The target is a UPF0033 domain-containing protein from a Euryarchaeota archaeon.

Target sequence: MAAPHSQVLDVLGTYCPVPVIETRRVIRGLSEPLELKLLTDDPETLHDIPALLERTGGKVLSVEDHEPGGWCLTLRLEPQKSA

Starting antibody Fv, numbered sequentially along each chain: VH: QVQLQESGPGLVKPSETLSLTCTVSGGSVSDDSYYWGWIRQPPGKGLEWIGSIYELEIPNYNPSLKSRVTISVDTSKNQFSLKMNSMTAADTAVYYCAREQRAVFIWNGGQPRERDIYWGQGTLVTVSS VL: QSALTQPPSVSGAPGQRVAISCTGSSADGGVSFRVHWYQQLPRTAPKLLIYGNSYRPSGVPDRFSGSQSGTSASLVITGLQPEDEADYFCQSLDRSRRAQVFGTGTKVTVL

Modelled complex:
């Protein structure tokens, strides 16, 4: 195996609202729960993503420092039922 | 291929408002894979980002210009626009519109995706009495 | 002042190597760890040359390469050719201003 099996959403070098918008796009496309690693160097992501997940039934599993800078958030994302 | 073309007045009087329009062809301003932005370059000087807009959401603006800048999208004409109030001689510049690929990577053991940024040709705006 | 500083000019003969530095100068947070490079030929719009520190878009020759270490990034041109004579700008995010910023620009002259 050449690479890890987990999925990574890399939004380093971006700023609000990009990290939230891109995470929401991942959620909208889900058919089953997903564990996702989100790489960000915008500190507003640390507040905005938990709020998004609260509204969409997911949760933040961990927040770790990312070298050379920023954070890696490990997320549990849930599919959204359509009406 | 996508093409971006700036249009608007080449001359603006001090204290007046600049209005520029970017017409998109070969693509759609409604394509949610992209941001739509404005960047300027005073003659012989460097580049300054003005702002960018996501679809119909609230735009992000350069804080040094935020109080006098508005960026908007007109989907019916496949255009996005820049309005800048209170122009001065310091605002004389070439104004570029730009399409930016969202710089995101989603991979399951794969490769980073190529970022695609496409600039318009630019239009000179001179601020003079 | 720009938060990203570049040397004003560099020069080289055809076939030689030139390097351009891009250094963050913000006291509060510095350069984002994703630096992009643009080439601007005279009287033309900039073109993306390197993205995400070191990746080349399709169509960019491999004599162009980028790297990043700490708060500094570098663009290297090997096998310098006359058509490489242009202005080169780095670009990133100024975290303290929450704004995209361009470097001060470097003129490459081919002797």
């Amino acid at each position: 195996m050449a690479a890890p099996h987990s999925q990574v959403l890399d939004v380093l070098g971006t700023y609000c609202p990009v990290p939230v918008i891109e995470t929401r796009r991942v959620i909208r496309g889900l058919s089953e729960p997903l564990e996702l690693k989100l790489l960000t160097d915008d500190p507003e992501t640390l507040h905005d993503i938990p709020a998004l997940l609260e509204r969409t039934g997911g949760k933040v599993l961990s927040v770790e420092d990312h070298e050379p800078g920023g954070w890696c958030l490990t997320l549990r994302l849930e599919p959204q039922k359509s009406a | 291929q996508v093409q971006l073309q700036e249009s608007g007045p080449g001359l603006v009087k001090p204290s007046e408002t600049l209005s520029l329009t970017c017409t998109v062809s070969g693509g759609s301003v409604s394509d949610d894979s992209y941001y739509w932005g404005w960047i300027r370059q005073p003659p012989g000087k460097g580049l300054e980002w003005i702002g960018s807009i996501y679809e119909l959401e609230i735009p992000n603006y350069n804080p040094s210009l935020k109080s006098r800048v508005t960026i908007s999208v007109d989907t019916s004409k496949n255009q996005f626009s820049l309005k800048m109030n209170s122009m001065t001689a310091a605002d004389t510049a070439v104004y570029y519109c730009a399409r930016e690929q969202r710089a995101v990577f989603i991979w399951n053991g794969g490769q980073p995706r190529e970022r695609d940024i496409y600039w318009g040709q630019g239009t000179l705006v001179t601020v003079s009495s | 002042q720009s938060a990203l500083t570049q040397p004003p000019s560099v020069s080289g003969a055809p076939g030689q190597r030139v390097a351009i530095s891009c250094t963050g100068s913000s006291a509060d947070g510095g350069v984002s760890f994703r630096v992009h490079w643009y080439q601007q030929l005279p009287r033309t719009a900039p073109k993306l040359l390197i993205y995400g520190n070191s990746y080349r878009p399709s169509g960019v020759p491999d004599r162009f390469s980028g790297s990043q270490s700490g708060t500094s990034a570098s663009l290297v041109i090997t096998g310098l050719q006359p058509e490489d004579e242009a202005d080169y700008f780095c670009q990133s995010l100024d975290r303290s201003r929450r704004a995209q910023v361009f470097g001060t620009g470097t003129k490459v002259t081919v002797l």

All structures and effects of edits described here come from computational prediction, not from measurement.

The first step is VL R95H, which is predicted to be inconsequential for binding. In CDR-L3, arginine forms a salt bridge with target D41, whereas histidine hydrogen-bonds to that residue's backbone and rests against target D41, D42 and P43. The exchange appears even, and the starting sequence remains the working design.

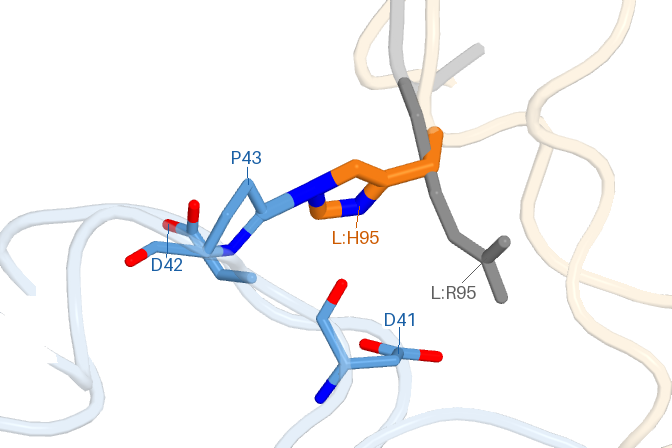
VL R95H beside target D41, D42 and P43, with the old side chain in gray, the new one in orange and target residues in blue. Here and below, any dashes link polar atoms that lie close in one sampled model; the text counts only contacts that most of the models share.

Once VH N60L is introduced, the modelled interaction persists essentially unaltered. Leucine preserves this CDR-H2 position's contact with target Y15 but cannot make asparagine's hydrogen bond to the backbone of target C16. That bond seems dispensable, and the edit is not kept.

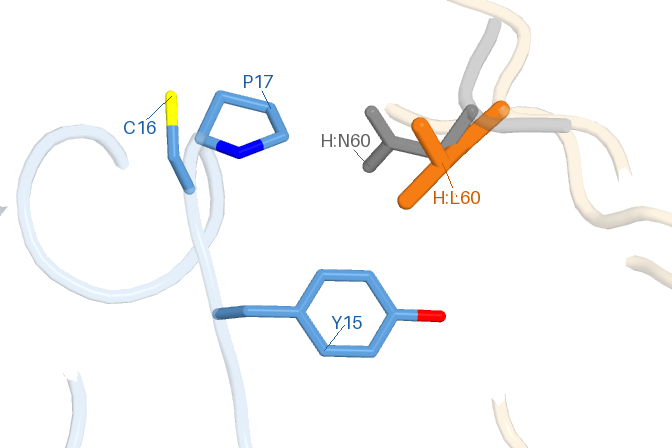
VH N60L with target Y15, C16 and P17.

If VH R102K is made, predicted binding is comparable. Both side chains give CDR-H3 a salt bridge to target E22, and both sit near the like charge of target R25. Lysine thus reproduces the attraction and the possible repulsion, and the working design stays as it is.

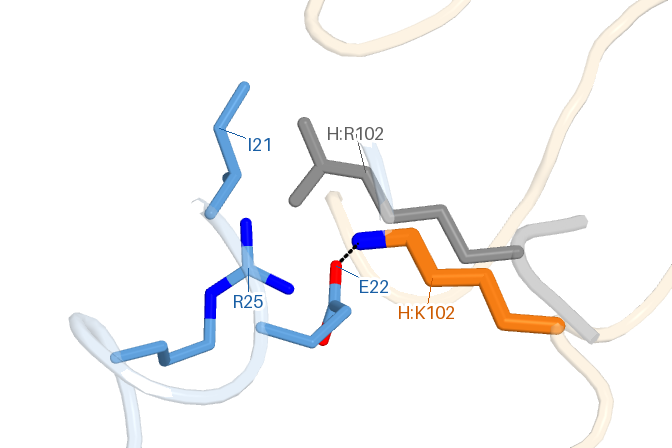
VH R102K with target I21, E22 and R25.

For binding to the target, VL R95I is computed to make little difference. Isoleucine replaces the salt bridge to target D41 with simple packing, which suggests that a positive charge is not essential here. The edit is set aside.

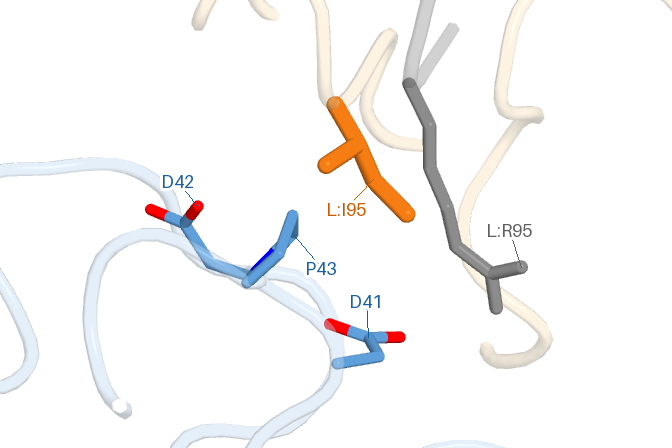
VL R95I with target D41, D42 and P43.

With VH S33R in place, the predicted interaction holds about level. This CDR-H1 serine has no stable contact, and arginine only grazes target R25, an unpromising partner for another positive charge. Serine stays.

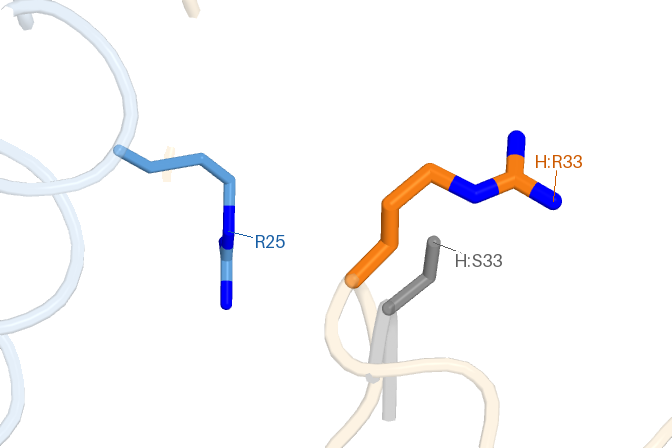
VH S33R with target R25.

If VL L93D is made, binding is expected to be better. Both leucine and aspartate lie against target Y15, so the contact at this CDR-L3 position does not explain the gain. Elsewhere, VH D32 moves its salt bridge from target R25 to R28, VH S33 gains a backbone hydrogen bond to target R25, and VH R102 loses its salt bridge to target E22 while meeting target V18. The benefit may come from this wider resettling. VL L93D enters the working design.

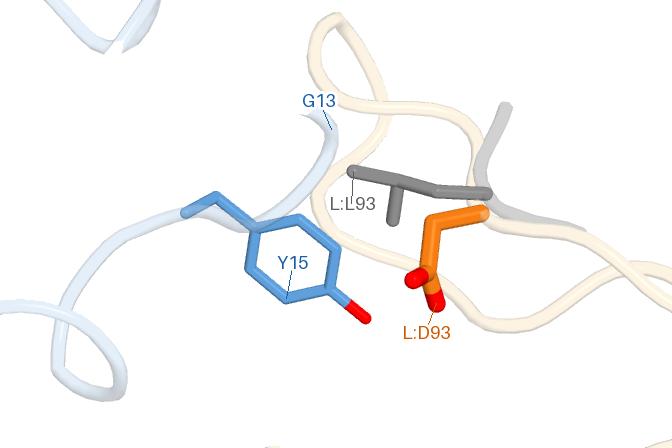
VL L93D with target G13 and Y15, the old binder overlaid on the new pose.

VH W107K proves inconsequential for predicted binding. In CDR-H3, tryptophan contacts target V8 and D10 and shares a backbone hydrogen bond with that valine, while lysine merely brushes target Q7. Small gains elsewhere may offset the loss. Tryptophan is retained.

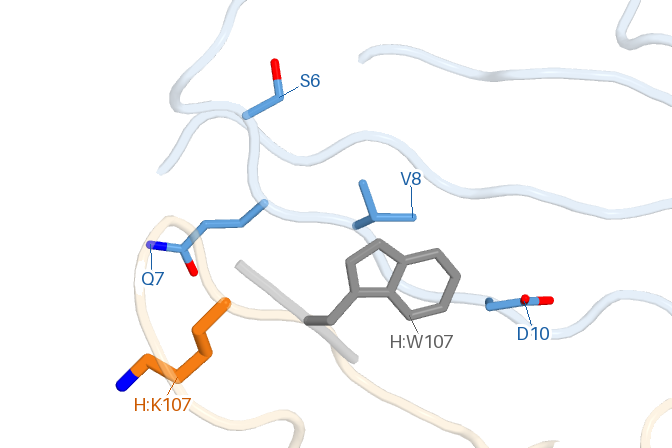
VH W107K with target S6, Q7, V8 and D10.

When VL R95H is introduced again, now alongside VL D93, the modelled interaction is much the same. Arginine here already touches target Y15, D41 and D42 and bonds to the D41 backbone. Histidine adds hydrogen bonds to target D41 and the T14 backbone, but VH S33 and VL S32 each lose a backbone hydrogen bond. These changes may cancel, and the edit is not adopted at this step.

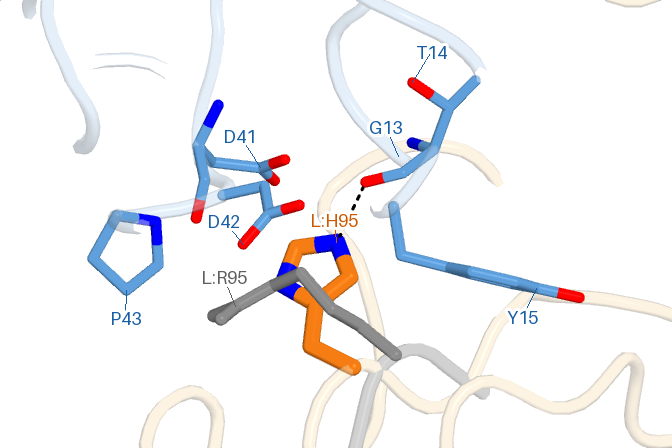
VL R95H with target G13, T14, Y15, D41, D42 and P43.

If VL G30S is made, binding is expected to be similar. This CDR-L1 glycine only skims target D41, G69 and G70, and serine finds no lasting partner for its hydroxyl group. The working design is unchanged.

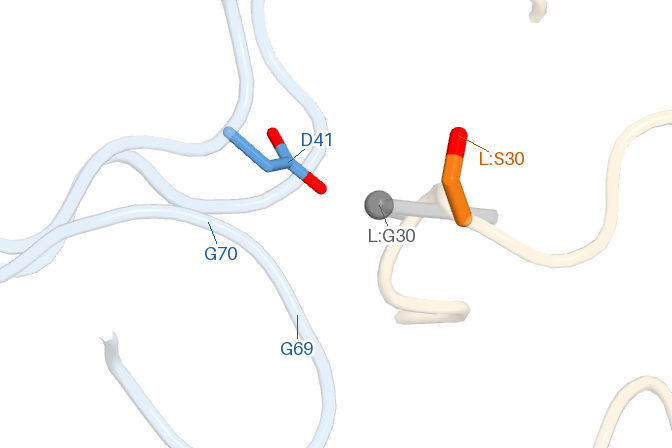
VL G30S with target D41, G69 and G70.

The edit VL G30F has little consequence for computed binding. The large ring makes no stable contact either, suggesting that side chains at this position are poorly placed to reach the target. Glycine stays.

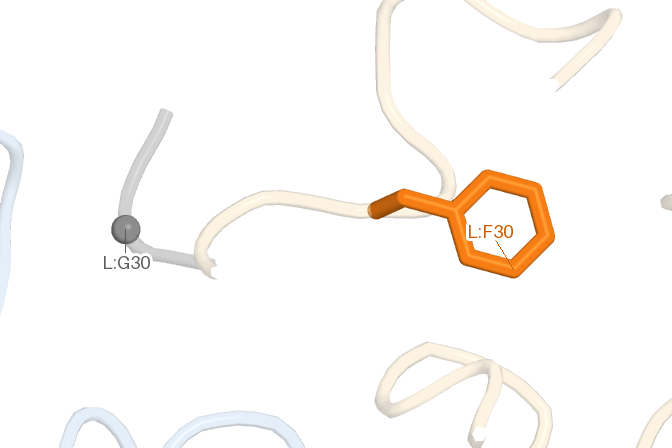
VL G30F, the old binder overlaid on the new pose, with no target residue near enough to draw.

Once VH Y54R is introduced, the predicted interaction weakens sharply. The CDR-H2 tyrosine covers target P17, V18 and I21, a nonpolar patch at the start of a helix. With arginine, the complex cannot be modelled reliably, so no new contacts can be described. A flexible, charged side chain is probably a poor substitute for a flat ring on this surface, and the edit is rejected.

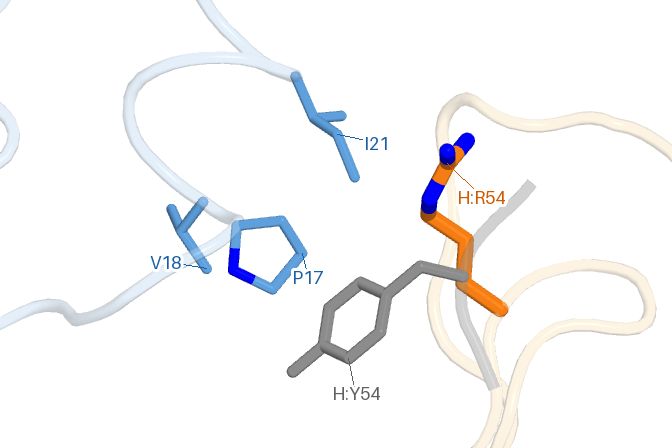
VH Y54R with target P17, V18 and I21.

If VH R115K, VL D93V, VL R95H and VL R98H are made together, predicted binding is better. In CDR-L3, V93 extends its position's contact from target Y15 to G13 and T14. VL H95 keeps the bond to the backbone of target D41 and adds one to its side chain. VL H98 stays against target Y15 and replaces a salt bridge to target E44 with a hydrogen bond. VH position 115, in CDR-H3, has no stable contact before or after.

Compact side chains may fit these target loops more closely, but no single edit can take the credit. All four pass into the working design.

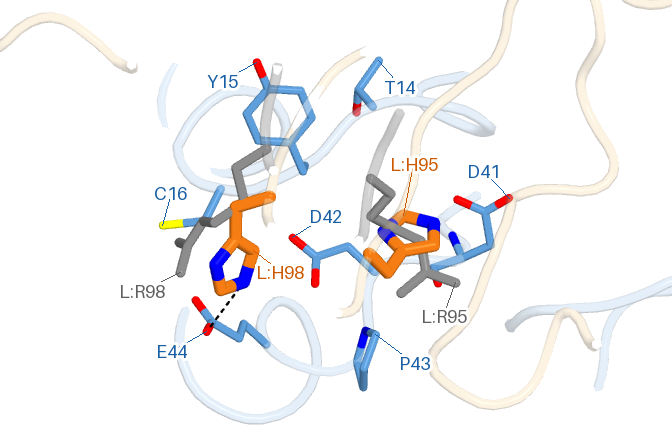
VL R95H and VL R98H with target T14, Y15, C16, D41, D42, P43 and E44.

The combination of VH I106Y, VL F33K, VL V93W and VL H95R is predicted to be very harmful to binding. In CDR-H3, Y106 keeps the backbone bond to target V8 but shifts its packing to target D10. In CDR-L1, the ring of F33 lies on target P68 and G69, whereas lysine hardly reaches target D41 and P68. VL W93 retains target Y15 but loses G13 and T14. VL R95 bonds to the backbones of target D41 and G69, giving up histidine's packing and its bond to the D41 side chain.

Poorer packing along the target's loops is a plausible cause, though this step cannot separate the edits. None is kept.

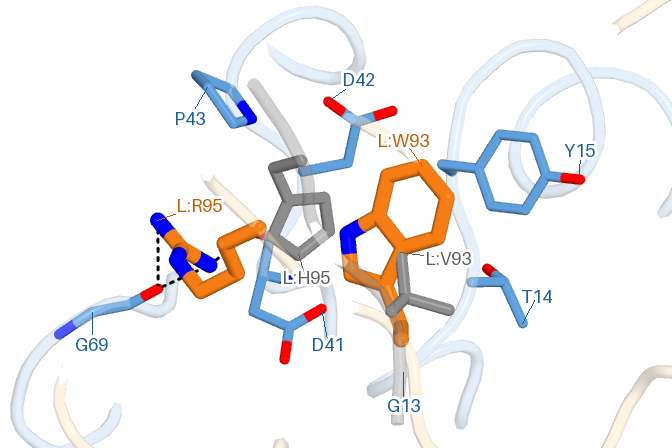
VL H95R and VL V93W with target G13, T14, Y15, D41, D42, P43 and G69.

Once VH I106Y is introduced alone, the modelled interaction stays about as strong. Tyrosine loses isoleucine's packing and backbone bond with target V8 and only brushes target Q7 and V8. This tolerance suggests that the previous loss comes from the VL edits or from the combination. Isoleucine remains.

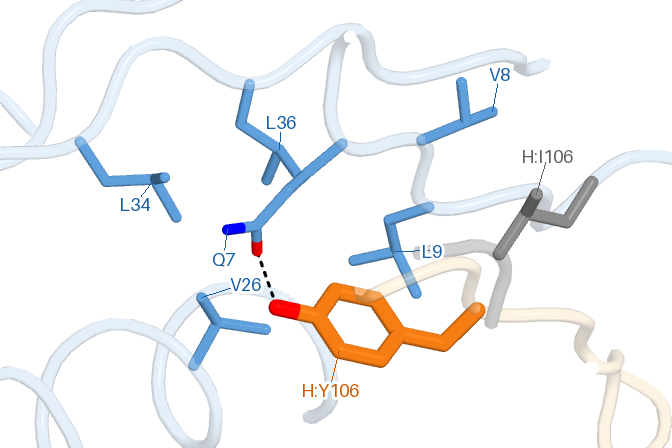
VH I106Y with target Q7, V8, L9, V26, L34 and L36.

If VL S32V is made, binding is expected to be poorer. This CDR-L1 serine hydrogen-bonds to target D41 and the backbone of target G13. Valine has no hydroxyl and makes no lasting contact, and neighbouring VL F33 also loses its hold on target P68 and G69. The small polar residue probably helps seat the loop, and it stays in the working design.

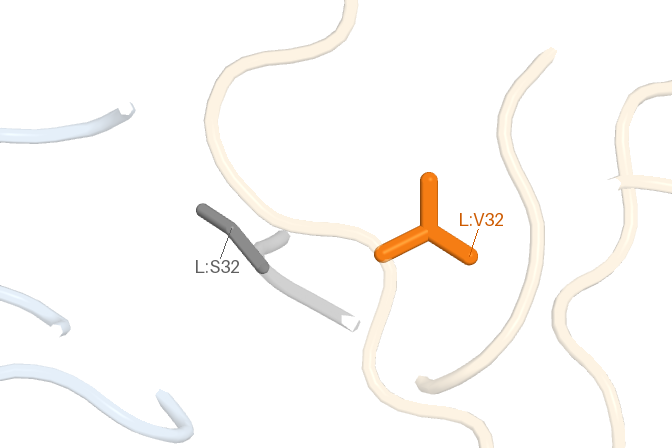
VL S32V, the old binder overlaid on the new pose, with no target residue near enough to draw.

For binding to the target, VH R102V is predicted to be beneficial. Arginine by now makes only glancing contact with target T14, Y15 and V18, while valine settles against T14 and V18. A short nonpolar side chain seems to suit this spot better than a long cation, which also fits the earlier lack of gain from lysine. The edit is carried forward.

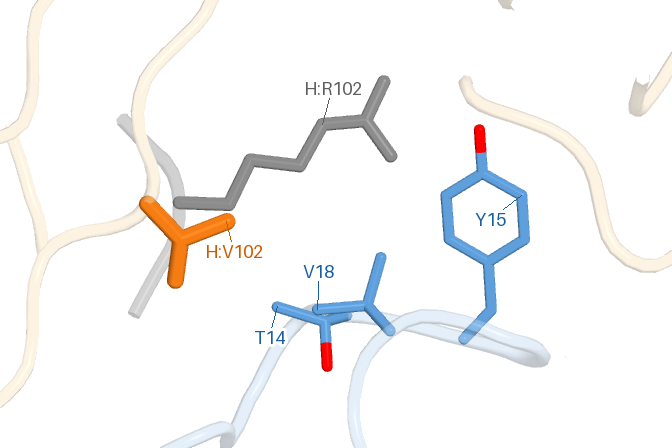
VH R102V with target T14, Y15 and V18.

Once VL R34Y is introduced, the computed interaction strengthens. The CDR-L1 arginine forms a salt bridge with target D10 and touches target L12 and G13. Tyrosine gives up the bridge, lies against target L12, D41, P68 and G69, and hydrogen-bonds to the backbones of target E67 and G69. A ring that packs across several loops while offering a hydroxyl apparently outweighs the charge pair. The edit is kept.

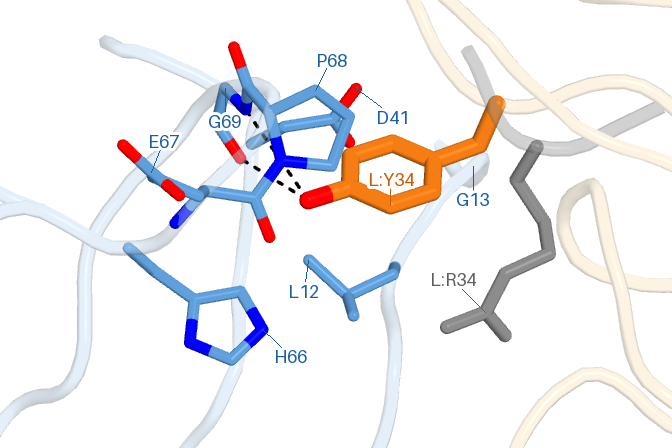
VL R34Y with target L12, G13, D41, H66, E67, P68 and G69.

This working design is the best overall, carrying VH R102V and R115K with VL R34Y, L93V, R95H and R98H. It is predicted to bind far better than the start, and its interface is modelled with confidence.

Final sequence: VH: QVQLQESGPGLVKPSETLSLTCTVSGGSVSDDSYYWGWIRQPPGKGLEWIGSIYELEIPNYNPSLKSRVTISVDTSKNQFSLKMNSMTAADTAVYYCAREQVAVFIWNGGQPREKDIYWGQGTLVTVSS VL: QSALTQPPSVSGAPGQRVAISCTGSSADGGVSFYVHWYQQLPRTAPKLLIYGNSYRPSGVPDRFSGSQSGTSASLVITGLQPEDEADYFCQSVDHSRHAQVFGTGTKVTVL

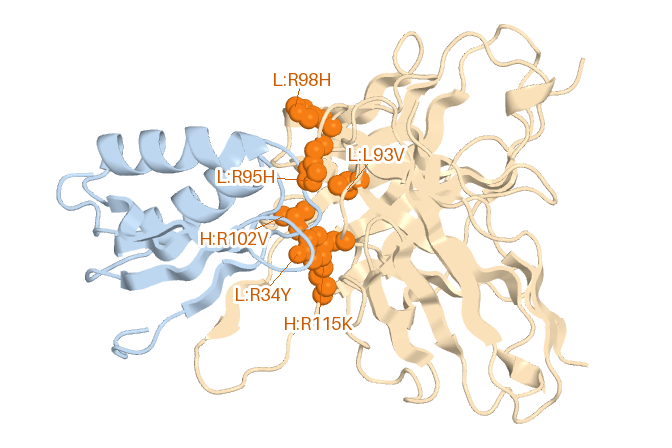
The whole final complex, with the target in pale blue, the binder in pale orange and side chains that differ from the start as orange spheres.

On the target's helix, the predictions favor an aromatic ring at VH 54 over target P17, V18 and I21, and a compact nonpolar residue at VH 102 beside target V18. Along the target's first strand, VH V104 and I106 make backbone hydrogen bonds to target D10 and V8, while VH F105 covers target L9, V26 and L36. VH 106 and 107 tolerate the single edits tried.

On the target's loops, the predictions favor a small hydrogen-bonding residue at VL 32 for target D41, and tyrosine at VL 34, which joins VL F33 on target P68 and G69. They also favor valine at VL 93 with histidines at VL 95 and 98 around target Y15, D41 and E44, though only as a group. The changes to avoid are arginine at VH 54, loss of the hydroxyl at VL 32, and the combination that includes lysine at VL 33, tryptophan at VL 93 and arginine at VL 95. Despite the acidic residues at this site, close packing and hydrogen bonds tend to serve predicted binding at least as well as salt bridges.